Engineer: This site mixes exposed aromatic and aliphatic side chains with charged neighbors and stretches of loop backbone. How does an antibody cover the greasy parts while satisfying the polar ones? The target is a putative PIN family toxin from a Sutterella toxin-antitoxin system, possibly just one domain, and the binder is an Fv.

Target sequence: MISPRLHAAAAELASRTIPGEGFQTPHIVLDTHIVMECFFWKDGKAMPLKAAIESGRIRLAASRDAFLELAGVLSRPQFGLSEEAVEAILRHTAQFSDFASPELLESAAEGISVRCRDPEDQKFLTLAGAAKARALVTRDRLLFKATKKMRRAGIEPASPESLPEILPDLFGG

Starting Fv: VH: EVQLQQSGVELVRAGSSVKMSCKASGYTFTNYILNWVKQRPGQGLEWIGYNFIEYDVTTYNEKFKGKTTLTVDKSSNTAYMQLRSLTSEDSAVYFCARSSVEPYGVITDYWGQGTTLTVSS VL: DIQMTQIPSSLSASLGDRVSISCRASQDIDDFLNWYQQKPDGTIKLLIYFADNLHSGVPSRFSGSGSGTDYSLTISNLEQEDIATYFCQQSGRFPLTFGGGTKLEIK

Predicted starting complex, target first:
């Protein structure tokens, strides 16, 4: 359970939403684990993705629920982070993110045909549909087993290391 | 190679302040957390606090708030610890230590050689 | 704060012996426990992280075990270079806390 301070920070960061047509630049969705790889752990395989995000070539699509999950994971005791540190990482991630409105997310949830086995991951599928994201970046094997179904729903699954090969235009190359 | 080079032995009078340094080399300074740890003679270790350098956050053990100030200079890859209002209880060896952030948690994998502080009355 | 109780505070053993050092946390720390070696010259290095993972370059005669609140460090086939003080440290609850140390001597 995250503190009231972190809950309020996530809500504040997520309050400035954009409508569906505002998602015109290239957007991707990261599941929480991939956010951790880019902005928390030193994962060398995610460093090209981190660089592309920080340069502005790729924007993140985000939602309030995704940021609440991120705050919760960062608040796990084994990381030893103060609330100030967790908030700083949330704000850093948010500066590269565009937030989908609750109305857009509700509409996308009603229209999406793909369901993942883990209900906590469904919010990322819904977000990818809402933002018309170029990819959903993940390491979840179950999502990759459903690649054909995801592609029929307009969602391209990728890992950090496969994304430059799948969408090379997003990596300048 | 990874190196944390700490400043030299300090002999200071009670009531004064001291500032010691920890210069990092052989790795990307901003990618790691830098901790400070106190060891009194014949005793265990006490964690003082850390700088989460990438995000400019400083966190203190509650026991050391008011006693210590932890700062960093990113341009020189150097961390500093200032101790104020010194008493004999502050006589100790002080270590800086870096921590990597891993899925298994925060892992302190390399330590400086320590700075010995002696406070005289 | 989580209190770490380390037993024994000192021990004496012979070359080739197998010794164990106990570390008990005042609360469950979910295996987030590290072991450090401090040589007589004062230098400190990491031996084991996450209860039982051997850090790179550490001899295989060192091993960690335990879970919950009770952990141990085992050194088999003691060598002269193992003369040191050993510390456990929990990283599962803020603030980080250390055991009182175990001074190992070879008789």
């Amino acid at each position: 359970m995250i503190s009231p301070r972190l809950h309020a920070a996530a809500a504040e960061l997520a309050s400035r939403t954009i409508p569906g047509e505002g998602f015109q630049t290239p957007h991707i969705v990261l599941d929480t684990h991939i956010v951790m790889e880019c902005f928390f752990w030193k994962d060398g395989k995610a460093m090209p993705l981190k660089a592309a995000i920080e340069s502005g070539r790729i924007r993140l699509a985000a939602s309030r629920d995704a940021f609440l999950e991120l705050a919760g994971v960062l608040s796990r005791p084994q990381f030893g982070l103060s609330e100030e540190a967790v908030e700083a990482i949330l704000r850093h991630t948010a500066q590269f993110s565009d937030f989908a409105s609750p109305e857009l997310l509700e509409s996308a949830a009603e229209g999406i045909s793909v369901r993942c086995r883990d209900p906590e991951d469904q919010k990322f599928l819904t977000l990818a549909g809402a933002a018309k994201a170029r990819a959903l970046v993940t390491r979840d094997r179950l999502l990759f087993k459903a690649t054909k179904k995801m592609r029929r729903a307009g969602i391209e699954p990728a890992s950090p290391e496969s994304l430059p090969e799948i969408l090379p235009d997003l990596f300048g190359g | 190679e990874v190196q944390l080079q700490q400043s030299g032995v300090e002999l200071v009078r009670a009531g004064s302040s001291v500032k010691m340094s920890c210069k990092a080399s052989g790795y990307t300074f901003t990618n790691y957390i830098l901790n400070w740890v106190k060891q009194r003679p014949g005793q265990g270790l006490e964690w003082i606090g850390y700088n989460f350098i990438e995000y400019d956050v400083t966190t203190y053990n509650e026991k050391f708030k008011g006693k210590t100030t932890l700062t960093v200079d990113k341009s020189s890859n150097t961390a500093y610890m200032q101790l104020r209002s010194l008493t004999s209880e502050d006589s100790a060896v002080y270590f800086c230590a870096r921590s990597s952030v891993e899925p298994y948690g925060v892992i302190t994998d390399y330590w400086g050689q320590g700075t010995t502080l002696t406070v005289s009355s | 704060d989580i209190q770490m109780t380390q037993i024994p505070s000192s021990l004496s053993a012979s070359l080739g012996d197998r010794v164990s050092i106990s570390c008990r946390a005042s609360q469950d720390i979910d295996d987030f426990l590290n072991w450090y070696q401090q040589k007589p010259d004062g230098t400190i290095k990491l031996l084991i992280y996450f209860a039982d993972n051997l850090h790179s370059g550490v001899p295989s005669r060192f091993s960690g075990s335990g879970s919950g609140t009770d952990y141990s460090l085992t050194i088999s086939n003691l060598e002269q270079e193992d003369i040191a003080t050993y510390f456990c440290q929990q990283s599962g609850r803020f603030p980080l806390t250390f055991g009182g140390g175990t001074k190992l001597e070879i008789k």

Analyst: Every structure and binding outcome here is computed, not measured. H: and L: mark the binder's heavy and light chains, target residues have no prefix, and numbering is sequential along each chain.

At the start, CDR-H2 lies against the helical residues F39, F40, A85 and I89. CDR-H3 reaches F40, W41, Q78 and F79, while the light chain meets Q78 and G80. Each mutant is compared with the baseline, the best design so far.

Engineer: What is the expected binding outcome of H:P103I, in CDR-H3?

Analyst: Probably much weaker binding. Proline rests against W41, and so does isoleucine, so the contacts alone don't explain the drop. Proline's ring also restricts the backbone, and it may hold this loop in a shape that isoleucine cannot maintain.

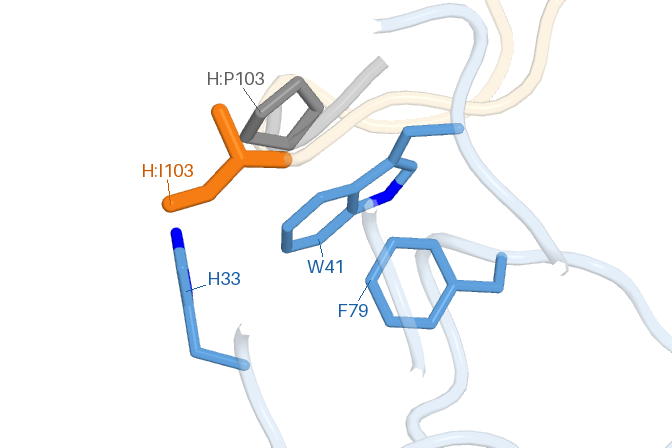
H:P103I near target H33, W41 and F79, with the old side chain gray, the new one orange and target residues blue. In every panel, a dashed line is a polar contact in that particular model; the text follows the consensus of the predictions, so the two can differ.

Engineer: Any binding penalty from H:E102M, next door?

Analyst: None predicted, and no bonus either. Glutamate only grazes W41 and F79, and methionine does the same. A greasier side chain presumably gains little if it stays at the edge of the aromatic patch. The baseline stands.

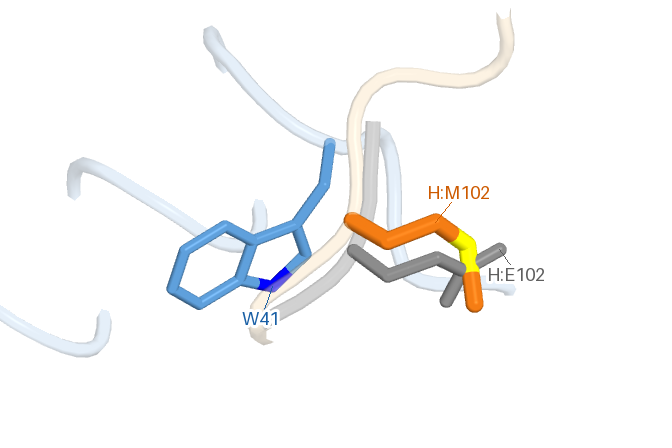
H:E102M beside target W41.

Engineer: Hypothetically, would H:N31L in CDR-H1 make this binder worse or better?

Analyst: Neither, in the model. Asparagine and leucine both lie against K42. Lysine offers a hydrocarbon stem as well as a charged tip, which may be why it accepts either neighbor. The swap is not kept.

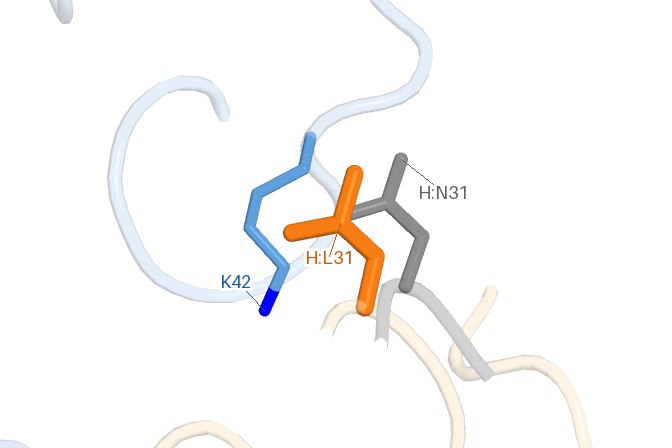
H:N31L beside target K42.

Engineer: Is H:Y55A in CDR-H2 harmful or helpful?

Analyst: Very harmful, going by the prediction. Tyrosine hydrogen-bonds to the F39 backbone and lies against A88, I89 and H92. Alanine has neither the reach nor the hydroxyl. The mutant can't be placed reliably on the target, so its contacts are unknown. Tyrosine looks like an anchor, though this swap doesn't separate the ring's contribution from the hydrogen bond's.

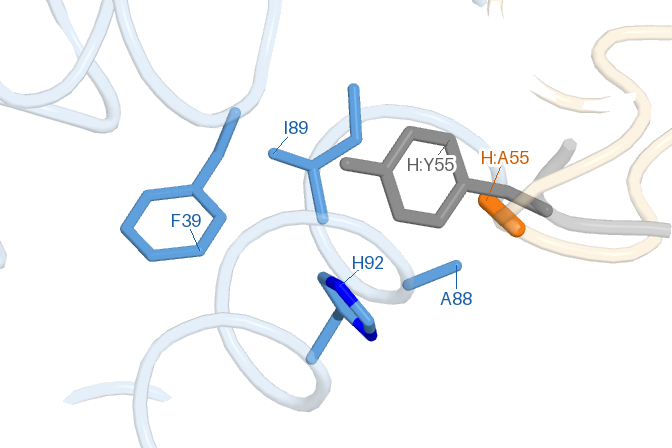
H:Y55A with target F39, A88, I89 and H92.

Engineer: Classify the effect of H:F52L, in the same loop, as increased, decreased or unchanged binding.

Analyst: Increased, as predicted. Phenylalanine presses against F40, L81 and I89, whereas leucine only brushes L81, A85 and I89. Lighter contact doesn't itself explain a gain. Possibly the ring is too bulky here, and a smaller hydrophobic side chain lets the loop settle. This mutant becomes the baseline.

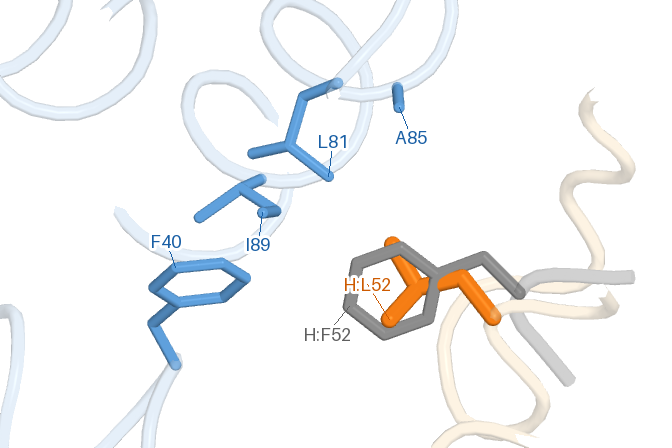
H:F52L among target F40, L81, A85 and I89.

Engineer: What is the expected outcome of H:E102T on that baseline?

Analyst: Probably unchanged binding. Threonine skims W41 and F79 just as glutamate does, and H:V106 loses its packing against F79 at no evident net cost. As with methionine, the side chain seems too peripheral to matter much. Glutamate stays.

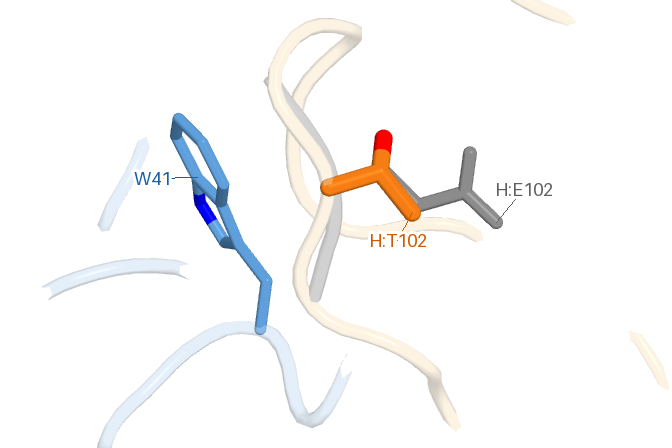
H:E102T beside target W41.

Engineer: Any binding penalty from H:Y104R in CDR-H3?

Analyst: None; it's a predicted bonus. Tyrosine has no consistent contact with the target. With arginine there, the residue's backbone hydrogen-bonds to Q78, and the H:E102 backbone gains a bond to W41, although H:V106 loses its packing against F79. No salt bridge appears, so I infer that the benefit comes from how the loop presents its backbone. The new baseline carries H:F52L and H:Y104R.

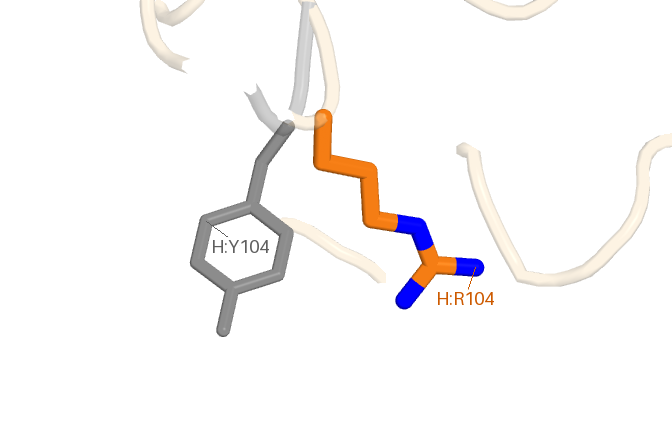
H:Y104R, with no target residue close enough to be drawn.

Engineer: Hypothetically, would L:G92S in CDR-L3 make binding worse or better?

Analyst: Neither better nor worse, by prediction. Glycine makes a backbone-to-backbone hydrogen bond with Q78, and serine preserves it. That bond needs no particular side chain, and there seems to be room for a small one. The baseline is unchanged.

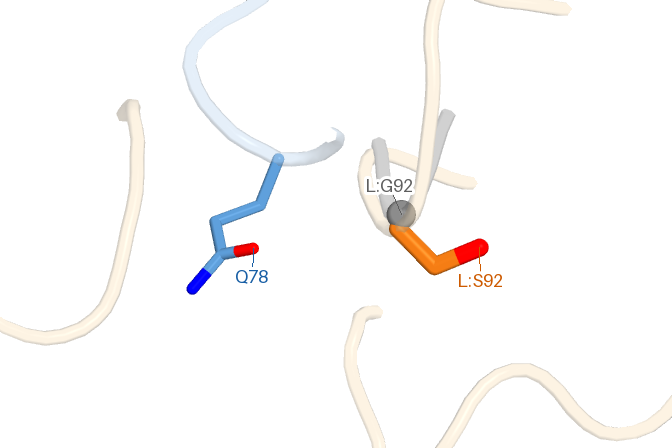
L:G92S beside target Q78.

Engineer: Is H:E54Q in CDR-H2 harmful or helpful?

Analyst: Neither, apparently, in the model. Glutamate forms salt bridges with K42 and K50 but also sits near the target's own E54, a like charge. Glutamine gives up both the attraction and the repulsion, and only brushes F39, K50 and H92. Elsewhere, H:T59 gains a hydrogen bond to S82, and H:Y50 loses one to the F79 backbone. These changes may roughly cancel. Glutamate stays.

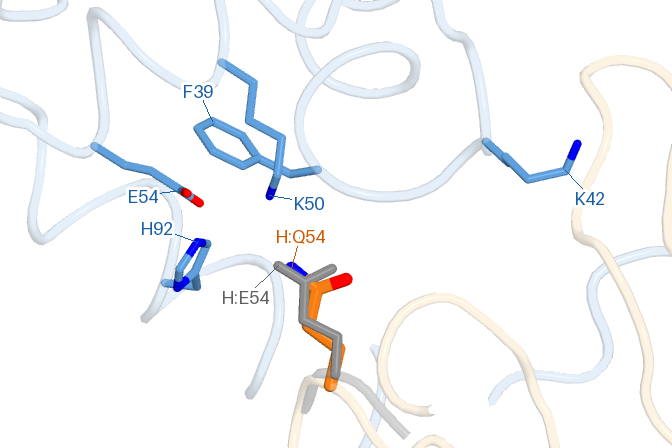
H:E54Q with target F39, K42, K50, E54 and H92.

Engineer: Classify the effect of H:E102T again, now with H:R104 present.

Analyst: Predicted binding is essentially unchanged. This time glutamate starts with a backbone hydrogen bond to W41, and threonine replaces it with glancing contact on W41 and F79. That bond therefore seems dispensable, which cautions against crediting it alone for the H:Y104R gain. The swap is not kept.

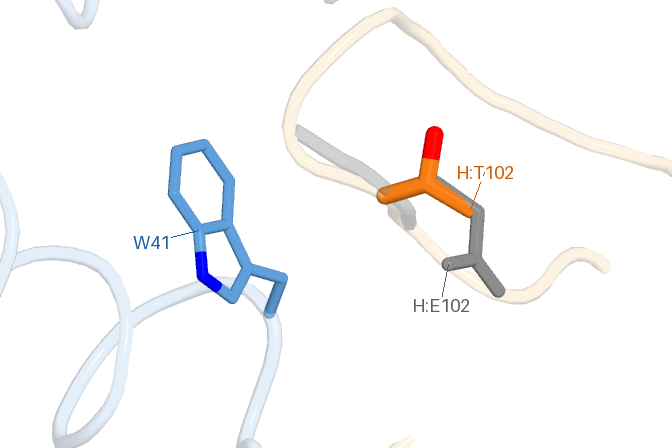
H:E102T in the H:R104 background, beside target W41.

Engineer: What is the expected binding outcome of H:V101S in CDR-H3?

Analyst: Probably improved binding. Valine sits against F40, W41 and F79. Serine keeps the first two contacts and adds a hydrogen bond to the F40 backbone. A small hydroxyl plausibly suits this spot because it can satisfy backbone polarity among the rings.

The surroundings shift too. H:L52 now packs against A85, and H:V106 against F79. H:Y50 loses its bond to the F79 backbone, H:R104 its bond to Q78, and L:F94 its packing against F79, so the new bond may not be the whole reason. H:V101S joins the baseline.

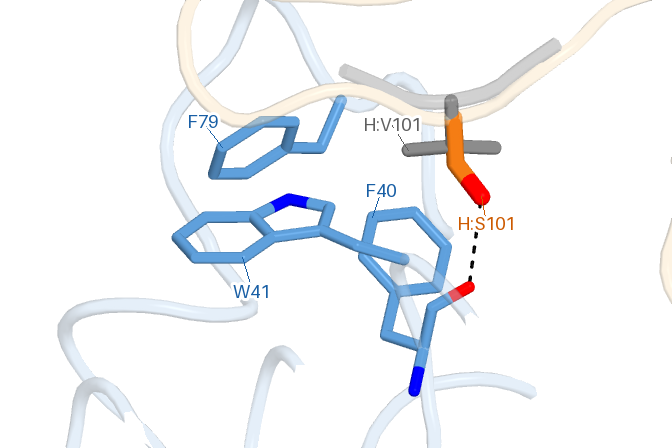
H:V101S with target F40, W41 and F79.

Engineer: Any binding penalty from H:G105K, farther along that loop?

Analyst: Yes, a predicted penalty. Glycine lightly touches Q78 and F79, and lysine only Q78. Contacts do appear elsewhere: H:Y50 bonds to the S82 backbone, H:T59 packs against S82, and H:V106 makes a backbone-to-backbone bond with Q78. Those don't explain a loss. The loop may need glycine's small size or its backbone freedom.

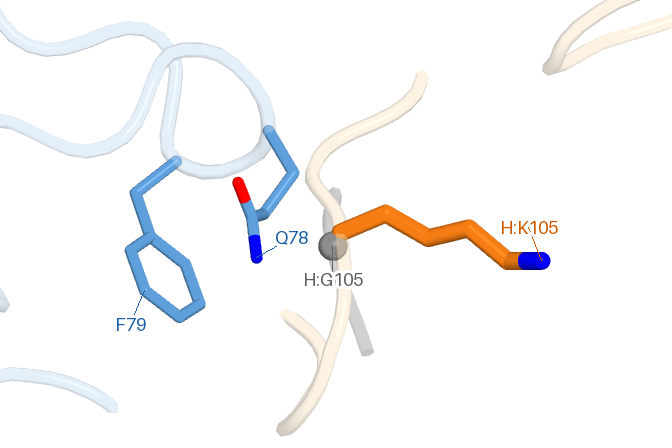
H:G105K near target Q78 and F79.

Engineer: Hypothetically, would L:F32L in CDR-L1 make this binder worse or better?

Analyst: Neither, as modelled. Leucine lies against Q78 just as phenylalanine does, suggesting that this contact needs some nonpolar surface but no aromatic ring. The baseline keeps phenylalanine.

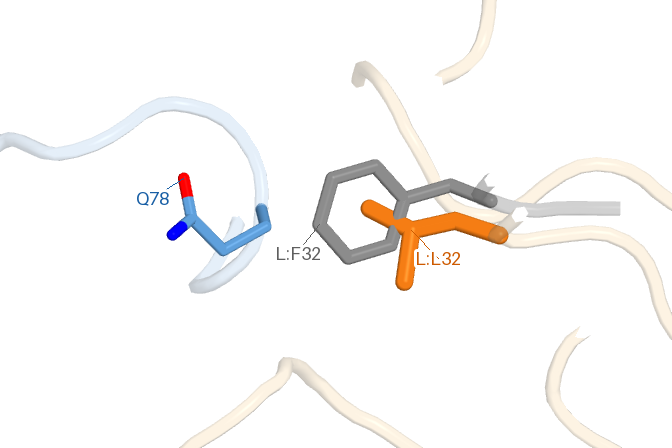
L:F32L beside target Q78.

Engineer: Is H:T58E in CDR-H2 harmful or helpful?

Analyst: Neither, the prediction suggests. Threonine just reaches E84, and glutamate makes no lasting target contact. Two acids could repel, but the new one seems to stay clear of the interface. The baseline stands.

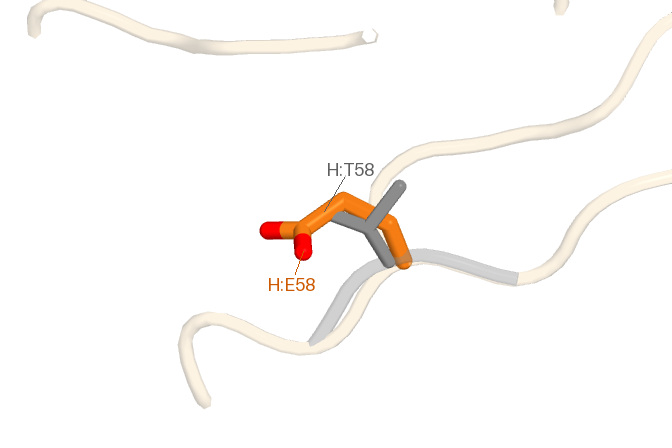
H:T58E, with no target residue near enough to be drawn.

Engineer: Classify the effect of the neighboring swap, H:V57W.

Analyst: Predicted binding is sharply decreased. Valine fits against E84 and A85. Tryptophan keeps both and reaches A88, while H:V106 gains a backbone-to-backbone bond with Q78. Despite the added contact, the large ring may be hard to accommodate against this helix without disturbing how CDR-H2 sits.

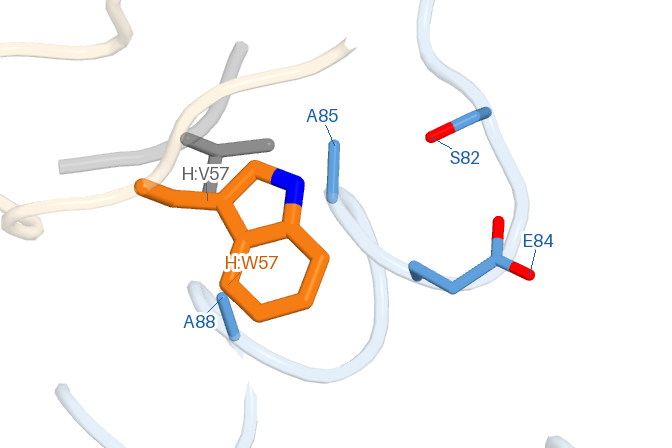
H:V57W with target S82, E84, A85 and A88.

Engineer: What is the expected binding outcome of H:G105W?

Analyst: Probably diminished binding. Tryptophan packs against Q78, where glycine only brushes Q78 and F79. The same additions seen with lysine appear at H:Y50, H:T59 and H:V106. Since a charged side chain and an aromatic one both fare worse, the likely problem is added bulk or lost flexibility. Glycine stays.

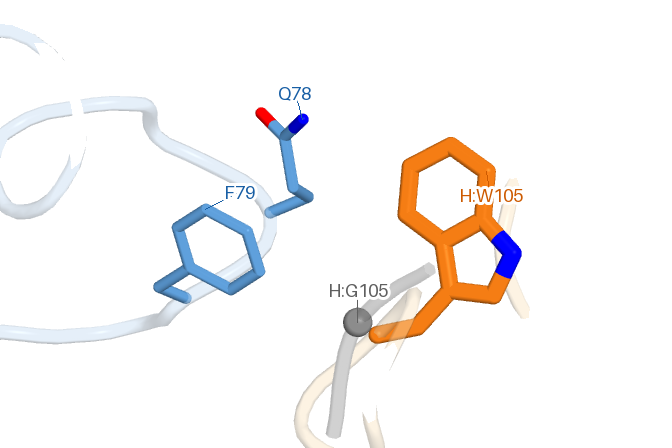
H:G105W near target Q78 and F79.

Engineer: Any binding penalty from H:Y50D in CDR-H2?

Analyst: None expected, and no bonus either. Tyrosine hydrogen-bonds to the G80 backbone, while the shorter aspartate has no stable target contact. H:V106 gains its backbone-to-backbone bond with Q78, which may compensate, or the tyrosine's bond may simply contribute little. The swap is not kept.

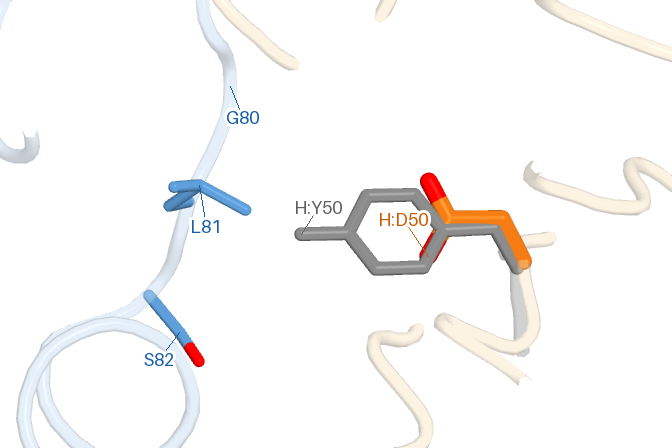
H:Y50D near target G80, L81 and S82.

Engineer: Which design comes out best overall?

Analyst: The one carrying H:F52L, H:Y104R and H:V101S. It is predicted to bind far better than the starting Fv, and its interface is modelled with confidence.

Final Fv: VH: EVQLQQSGVELVRAGSSVKMSCKASGYTFTNYILNWVKQRPGQGLEWIGYNLIEYDVTTYNEKFKGKTTLTVDKSSNTAYMQLRSLTSEDSAVYFCARSSSEPRGVITDYWGQGTTLTVSS VL: DIQMTQIPSSLSASLGDRVSISCRASQDIDDFLNWYQQKPDGTIKLLIYFADNLHSGVPSRFSGSGSGTDYSLTISNLEQEDIATYFCQQSGRFPLTFGGGTKLEIK

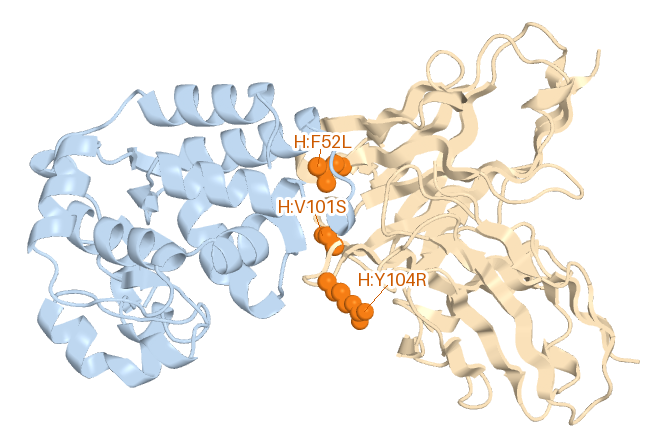
The whole final complex, with the target pale blue, the binder pale orange and side chains that differ from the start as orange spheres.

Engineer: So what does this target want from a binder?

Analyst: Along the helical face, the predictions favor tyrosine at H:55, bonding to the F39 backbone and covering I89 and H92. Beside it they favor modest hydrophobic side chains: leucine at H:52 against A85, and valine at H:57 against E84 and A85.

Around F40, W41 and the Q78 region, they favor a small hydroxyl at H:101, proline at H:103 and glycine at H:105. Arginine is preferred to tyrosine at H:104, probably indirectly, since it has no firm contact in the final complex.

H:31, H:50, H:54, H:58, H:102, L:32 and L:92 tolerate the swaps tried, with no predicted gain. The changes to avoid are stripping the H:55 side chain, replacing the H:103 proline, and adding bulk at H:57 or H:105. In these predictions, fit appears to matter more than added contact.